# Shaping a minibinder against a folate-pathway enzyme

The target is 2-amino-4-hydroxy-6-hydroxymethyldihydropteridine pyrophosphokinase from Balneolaceae, or possibly one domain of it: MATVVVALGSNVGNRHQHLMDAAEFLEELSVQPLRKSSIFITAPVGPSTRDFYNAVVVMTTNKNPKPLIKNFKDFEQQHGRSANQPKWSARTIDLDIISYGDLVIQTYNLIIPHPEYRKRLFVLTPLAEVIPDWNDPQTGTSITELTSEAPELRLEKTDLRW

We start from this 72-residue minibinder: MTFTVKVVFPDGSTRPVRVYASKGKAVPFKVLVPPEDDDDDDDDTYWEVEIYYVRVNGKLIPKYRILRKVKL

A model of the two together, with the target as the first chain:
Amino acid sequence: MATVVVALGSNVGNRHQHLMDAAEFLEELSVQPLRKSSIFITAPVGPSTRDFYNAVVVMTTNKNPKPLIKNFKDFEQQHGRSANQPKWSARTIDLDIISYGDLVIQTYNLIIPHPEYRKRLFVLTPLAEVIPDWNDPQTGTSITELTSEAPELRLEKTDLRW
Amino acid sequence: MTFTVKVVFPDGSTRPVRVYASKGKAVPFKVLVPPEDDDDDDDDTYWEVEIYYVRVNGKLIPKYRILRKVKL
């Protein structure tokens, strides 16, 4: 049984509901109850017109990394599908594995820990809330140091329940 | 602070292993790498590779050691 850190993001439609739907999905998949961060709002970067809602959850699983990722991709593809929405950018919810236990894995299609999380304050801030003693599995770097080194980003912690 | 270590595997292939290094620190770690280029058809079998460092004349030099095949 492994502890898995999952990052969630949504910037289209009912973002709060999309996170709640994803939490329900992850709760059913998890062996032990989820530990969930607060929901944070980040300002969009680039052409996006809506703020992201971001959060982190900690789940547990007996699945290996590859079948777990397939479950996530299947959920992403099915969630928020409109009968008449072609799929050009369409994910209503993003699920990313940030870490899988203490494993460091490098393949073509799977890199764990997530290769970009060290630069993403919208991951690091909620992660620090849920696991204040976090250390990077590859470098041993503390969450405090990771957060201090990440590019600045305006984040707002919400009181939204989920 | 990323760089690459080229690892030669028992099959003779060479593959890059990405290293995210902490500022001012070099921490040994183990990484799982597929035994063949992108062989997703096999079970979850990997080479376990240890990345570590030796100090030579005040400079840290990355080294690697292939430990074993593991199955998740």

The site centres on a target strand, Val104 to Gln106, and nearby loops. Binder Leu32 pairs with that strand through backbone hydrogen bonds, while binder Phe29 and Val31 rest against it.

All structures and outcomes here are computed, and none has been confirmed by experiment. Each step makes a mutation in the incumbent, the best design so far.

## Step 1: Position 39

What does isoleucine in place of binder Asp39 do to binding?

Result: It enhances predicted binding, and this variant becomes the incumbent. The aspartate, in an acidic loop, has no stable target partner, whereas isoleucine lies against target Tyr108. A nonpolar side chain suits an aromatic neighbour, though simply shedding the charge here may be what helps.

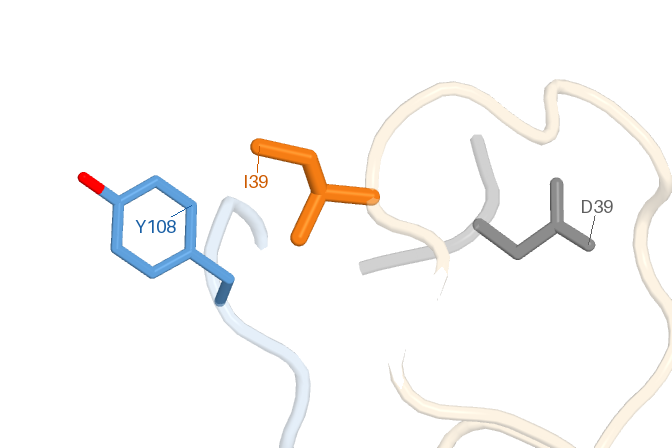
Isoleucine (orange) in place of binder Asp39 (gray), with target Tyr108 (blue) and the old binder overlaid on the new pose. Each close-up shows one of several predicted models, with close polar atoms joined by dashes; the text counts only contacts that most of the models share.

## Step 2: Position 29

Is tyrosine in place of binder Phe29 expected to increase affinity?

Result: No; a decrease is expected, so the incumbent stays. Either ring at this strand position meets target Val104 and Gln138. Nearby, binder Tyr20 gains contact with Gln138 but loses its hydrogen bond to the backbone of target Pro115. The added hydroxyl may disturb that neighbour.

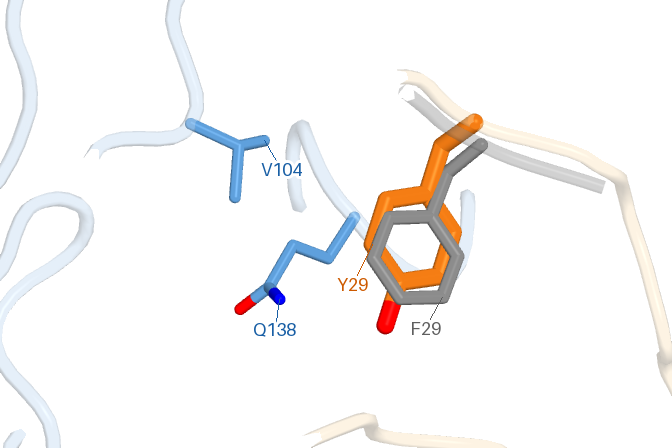
Tyrosine in place of binder Phe29, with target Val104 and Gln138.

## Step 3: Position 43

Does asparagine in place of binder Asp43 leave affinity intact?

Result: No, predicted affinity drops, and we keep aspartate. This loop residue goes from grazing target Lys66 to forming a backbone hydrogen bond with it, and binder Asp38 gains a salt bridge to the same lysine. Those gains do not explain the drop; losing a negative charge near lysine might.

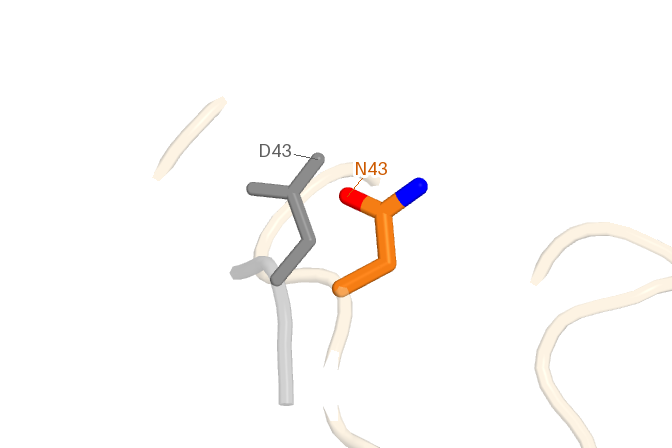
Asparagine in place of binder Asp43, with no target residue near enough to draw.

## Step 4: Position 27

With proline in place of binder Val27, is binding stronger or weaker?

Result: Much weaker, by prediction, so valine stays. The loop valine only brushes target Thr139, yet the proline variant cannot be placed reliably on the target. Proline restricts the backbone and lacks an amide hydrogen, so it may distort the approach to the binder's pairing strand.

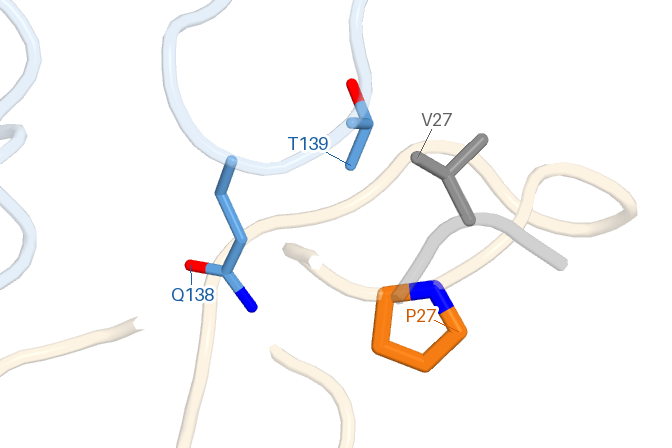
Proline in place of binder Val27, overlaid on the earlier pose, with target Gln138 and Thr139.

## Step 5: Position 18

With glutamate in place of binder Arg18, how well does the design bind?

Result: Far less well, the prediction says, and the incumbent stands. This strand residue keeps its backbone hydrogen bond to target Gln106 and adds another to target Gln138, but binder Tyr20 loses its bond to target Pro115. Reversing the charge may shift the strand that carries both binder residues.

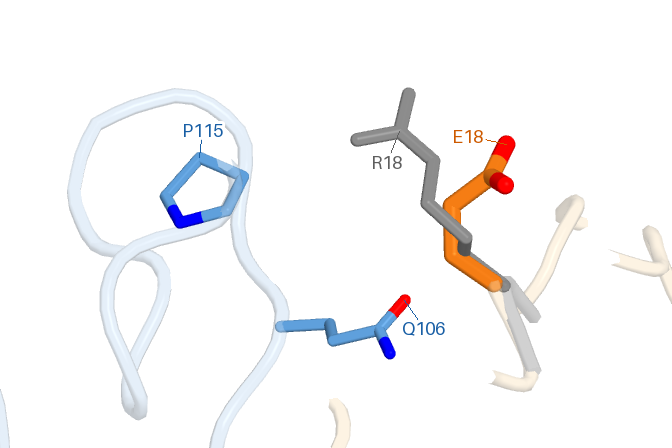
Glutamate in place of binder Arg18, with target Gln106 and Pro115.

## Step 6: Position 20

What is arginine in place of binder Tyr20 likely to do to binding?

Result: It is predicted to diminish it sharply, so we retain tyrosine. Tyr20 reaches from its strand to hydrogen-bond with the backbone of target Pro115 and lean against target Arg118. The variant has no dependable binding arrangement. Arginine probably suffers both from lacking the ring and from bringing positive charge toward Arg118.

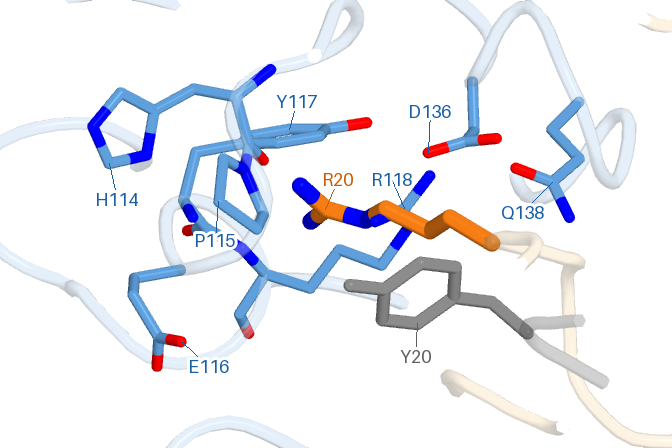
Arginine in place of binder Tyr20, overlaid on the earlier pose, with target His114 through Arg118, Asp136 and Gln138.

## Step 7: Position 33

How does histidine in place of binder Val33 affect binding?

Result: It severely impairs modelled binding and is set aside. Valine makes only glancing contact with target Gln106, yet with histidine the binder's placement becomes uncertain. Branched valine favors strand geometry, so it may support the pairing made by neighbouring binder Leu32.

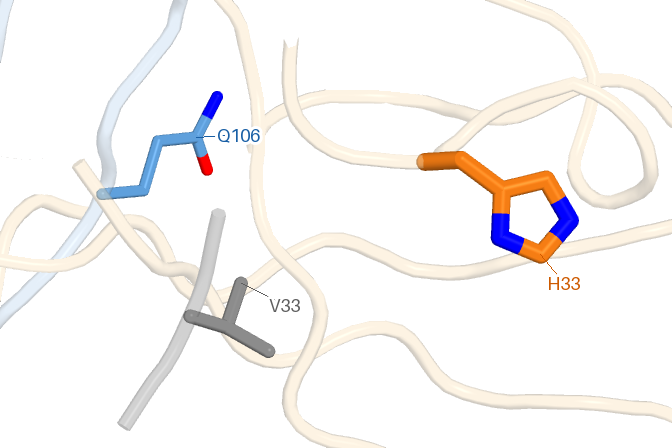
Histidine in place of binder Val33, overlaid on the earlier pose, with target Gln106.

## Step 8: Position 43

Should we expect glutamate in place of binder Asp43 to increase affinity?

Result: No; essentially no change is expected, and the incumbent remains. Both acids just skim target Lys66. Taken with the asparagine variant, this suggests that charge matters more than length at this loop position.

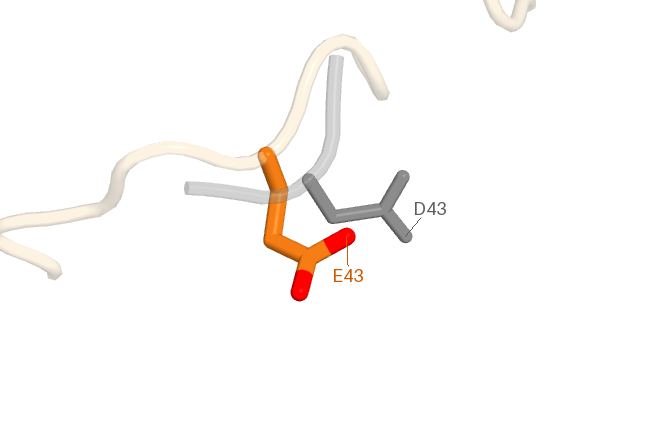
Glutamate in place of binder Asp43, with no target residue within drawing range.

## Step 9: Position 44

Does tryptophan in place of binder Asp44 preserve affinity?

Result: No, computed affinity falls steeply, so aspartate stays. A hydrogen bond from this loop to target Asn64 gives way to packing against target Lys66 and Pro67. The bulky ring finds new surface, but apparently that is a poor exchange for a small, acidic hydrogen-bond acceptor.

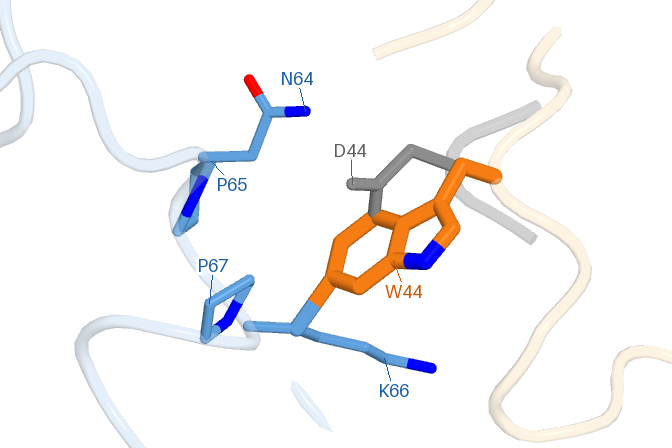
Tryptophan in place of binder Asp44, with target Asn64, Pro65, Lys66 and Pro67.

## Step 10: Position 46

Which word fits binding with glutamine in place of binder Tyr46: stronger or weaker?

Result: Weaker, by a wide predicted margin, and we keep tyrosine. Both side chains reach target Thr107 from a binder strand. However, binder Leu72 trades target Pro65 for Ile105, and binder Tyr20 loses its bond to target Pro115. The ring at position 46 may help seat the whole binder.

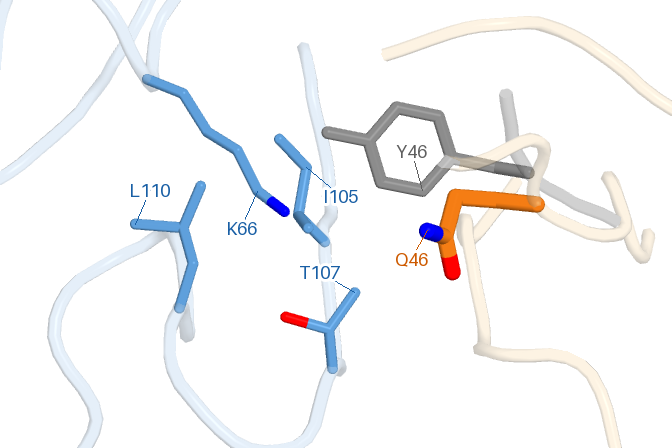
Glutamine in place of binder Tyr46, with target Lys66, Ile105, Thr107 and Leu110.

## Step 11: Position 32

How well does the design bind with tyrosine in place of binder Leu32?

Result: It is expected to bind much less well, so leucine remains. Leu32 pairs its backbone with target Val104 and Gln106 and nestles against target Ile105. Tyrosine yields no trustworthy model of the complex. Its larger ring may crowd the strands apart.

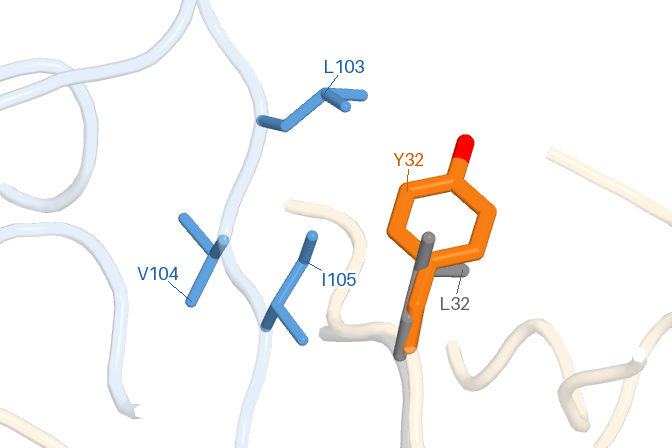
Tyrosine in place of binder Leu32, with target Leu103, Val104 and Ile105.

## Step 12: Position 29

What is the likely effect on binding of arginine in place of binder Phe29?

Result: A large loss is predicted, and the incumbent holds. Phenylalanine covers target Val104 and Gln138, while the arginine variant finds no convincing position on the target. Since tyrosine also falls short, this spot seems to prefer a wholly nonpolar side chain.

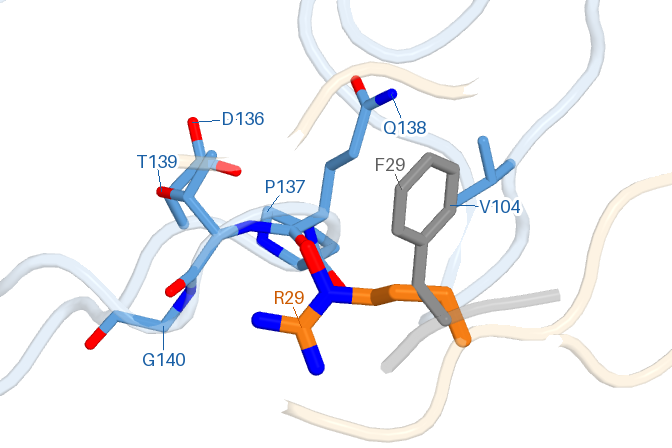
Arginine in place of binder Phe29, with target Val104 and Asp136 through Gly140.

## Step 13: Position 22

What does threonine in place of binder Ser22 do to binding?

Result: It leaves predicted binding about unchanged, and serine stays. The loop serine hydrogen-bonds to target Thr141, whereas threonine merely grazes that residue and target Thr139. This bond appears to contribute little.

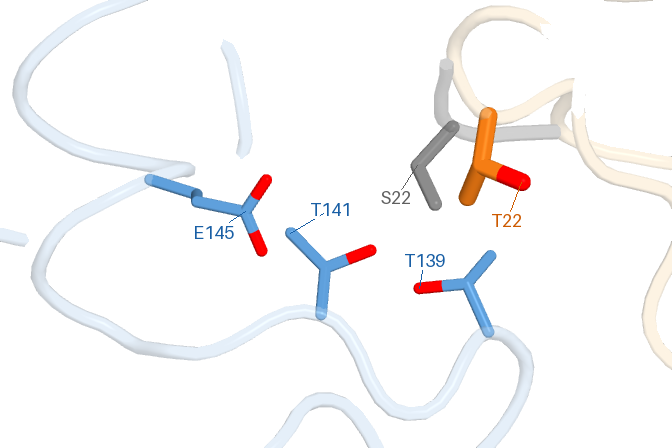
Threonine in place of binder Ser22, with target Thr139, Thr141 and Glu145.

## Step 14: Position 39

Is phenylalanine in place of binder Ile39 expected to raise affinity?

Result: No; little change is expected, so we keep isoleucine. Phenylalanine gives up the packing against target Tyr108 and finds no lasting replacement. The earlier gain in this loop may therefore owe more to replacing aspartate with something nonpolar than to that particular contact.

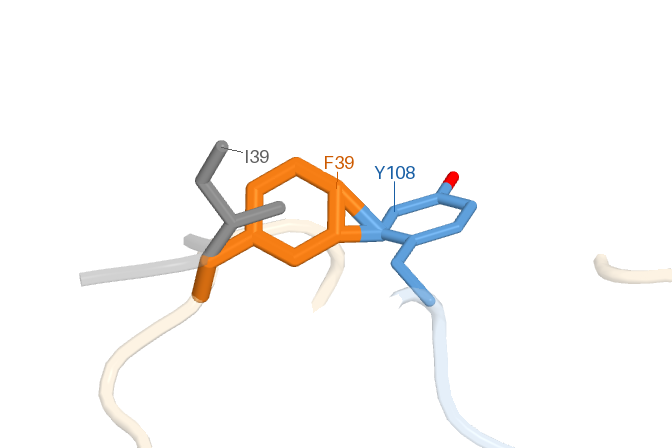
Phenylalanine in place of binder Ile39, with target Tyr108.

## Step 15: Position 34

Does glutamine in place of binder Pro34 leave affinity where it is?

Result: No, predicted affinity actually increases, giving us a new incumbent. Either residue at this strand position touches target Thr107. The additions lie elsewhere: binder Arg15 meets Thr107, binder Val31 meets target Ile105, and binder Asp41 hydrogen-bonds to target Asn109. Lifting proline's backbone constraint may let the binder settle closer.

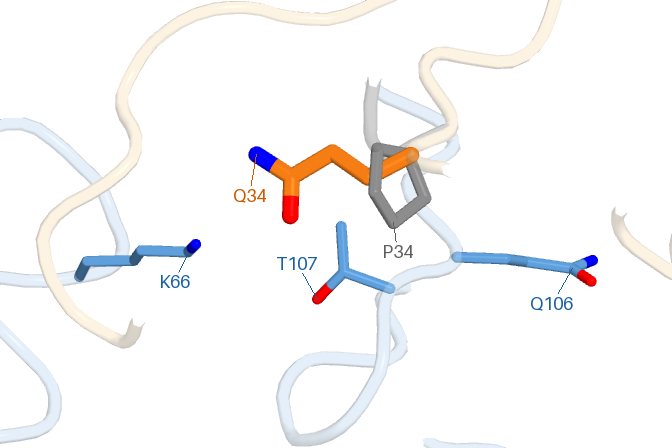
Glutamine in place of binder Pro34, with target Lys66, Gln106 and Thr107.

## Step 16: Position 41

Is binding stronger or weaker with glutamate in place of binder Asp41?

Result: Neither; it is modelled as about equal, and aspartate stays. Where the loop aspartate hydrogen-bonds to target Asn109, glutamate makes a backbone hydrogen bond to it and rests against both it and target Tyr108. Binder Tyr20 adds a backbone hydrogen bond to target Gln138, and binder Tyr46 reaches target Lys66. These extra contacts bring no evident benefit.

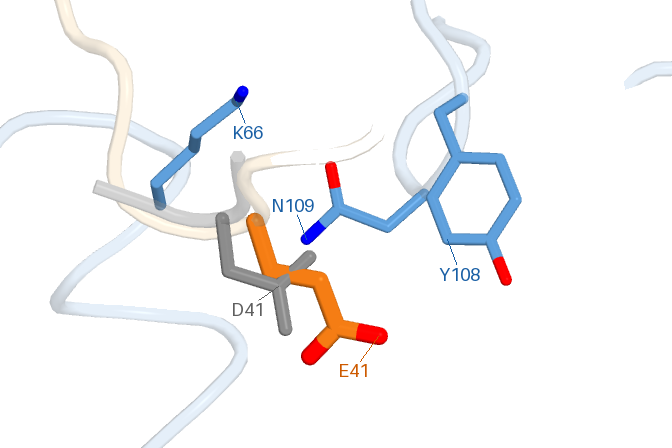
Glutamate in place of binder Asp41, with target Lys66, Tyr108 and Asn109.

## What the target wants

The best design carries isoleucine in place of Asp39 and glutamine in place of Pro34. It is predicted to bind far better than the starting design, with a confidently modelled interface.

Its sequence is: MTFTVKVVFPDGSTRPVRVYASKGKAVPFKVLVQPEDDIDDDDDTYWEVEIYYVRVNGKLIPKYRILRKVKL

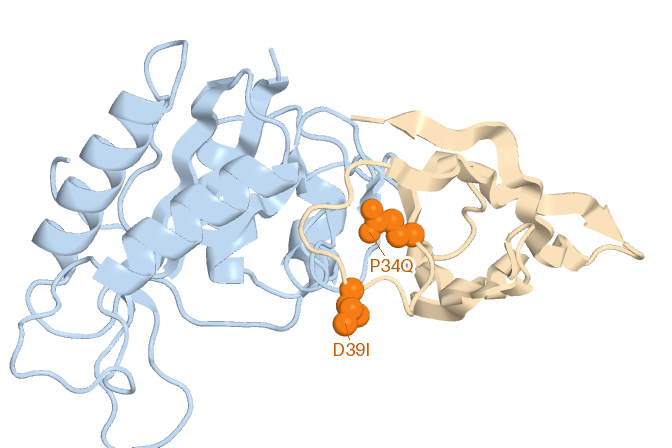
The whole final complex, with the target pale blue, the binder pale orange, and binder Ile39 and Gln34 as orange spheres.

The predictions favor a binder strand paired with target Val104 to Gln106. Along that binder strand they favor a nonpolar ring at 29, aliphatic side chains at 31 to 33, and glutamine over proline at 34. Binder Tyr20 and Tyr46 appear to support this core, and several poorer variants share the loss of the bond between Tyr20 and target Pro115.

In the binder's long loop, the predictions favor a nonpolar residue at 39, an acid at 43, and aspartate over tryptophan at 44. Positions 22 and 41 tolerate the conservative mutations tried.

They disfavor proline at binder position 27, glutamate at 18, arginine at 20 or 29, tyrosine at 29, glutamine at 46, and rings at 32 or 33. Preserving the strand pairing and its aromatic neighbours seems to matter more than collecting extra contacts.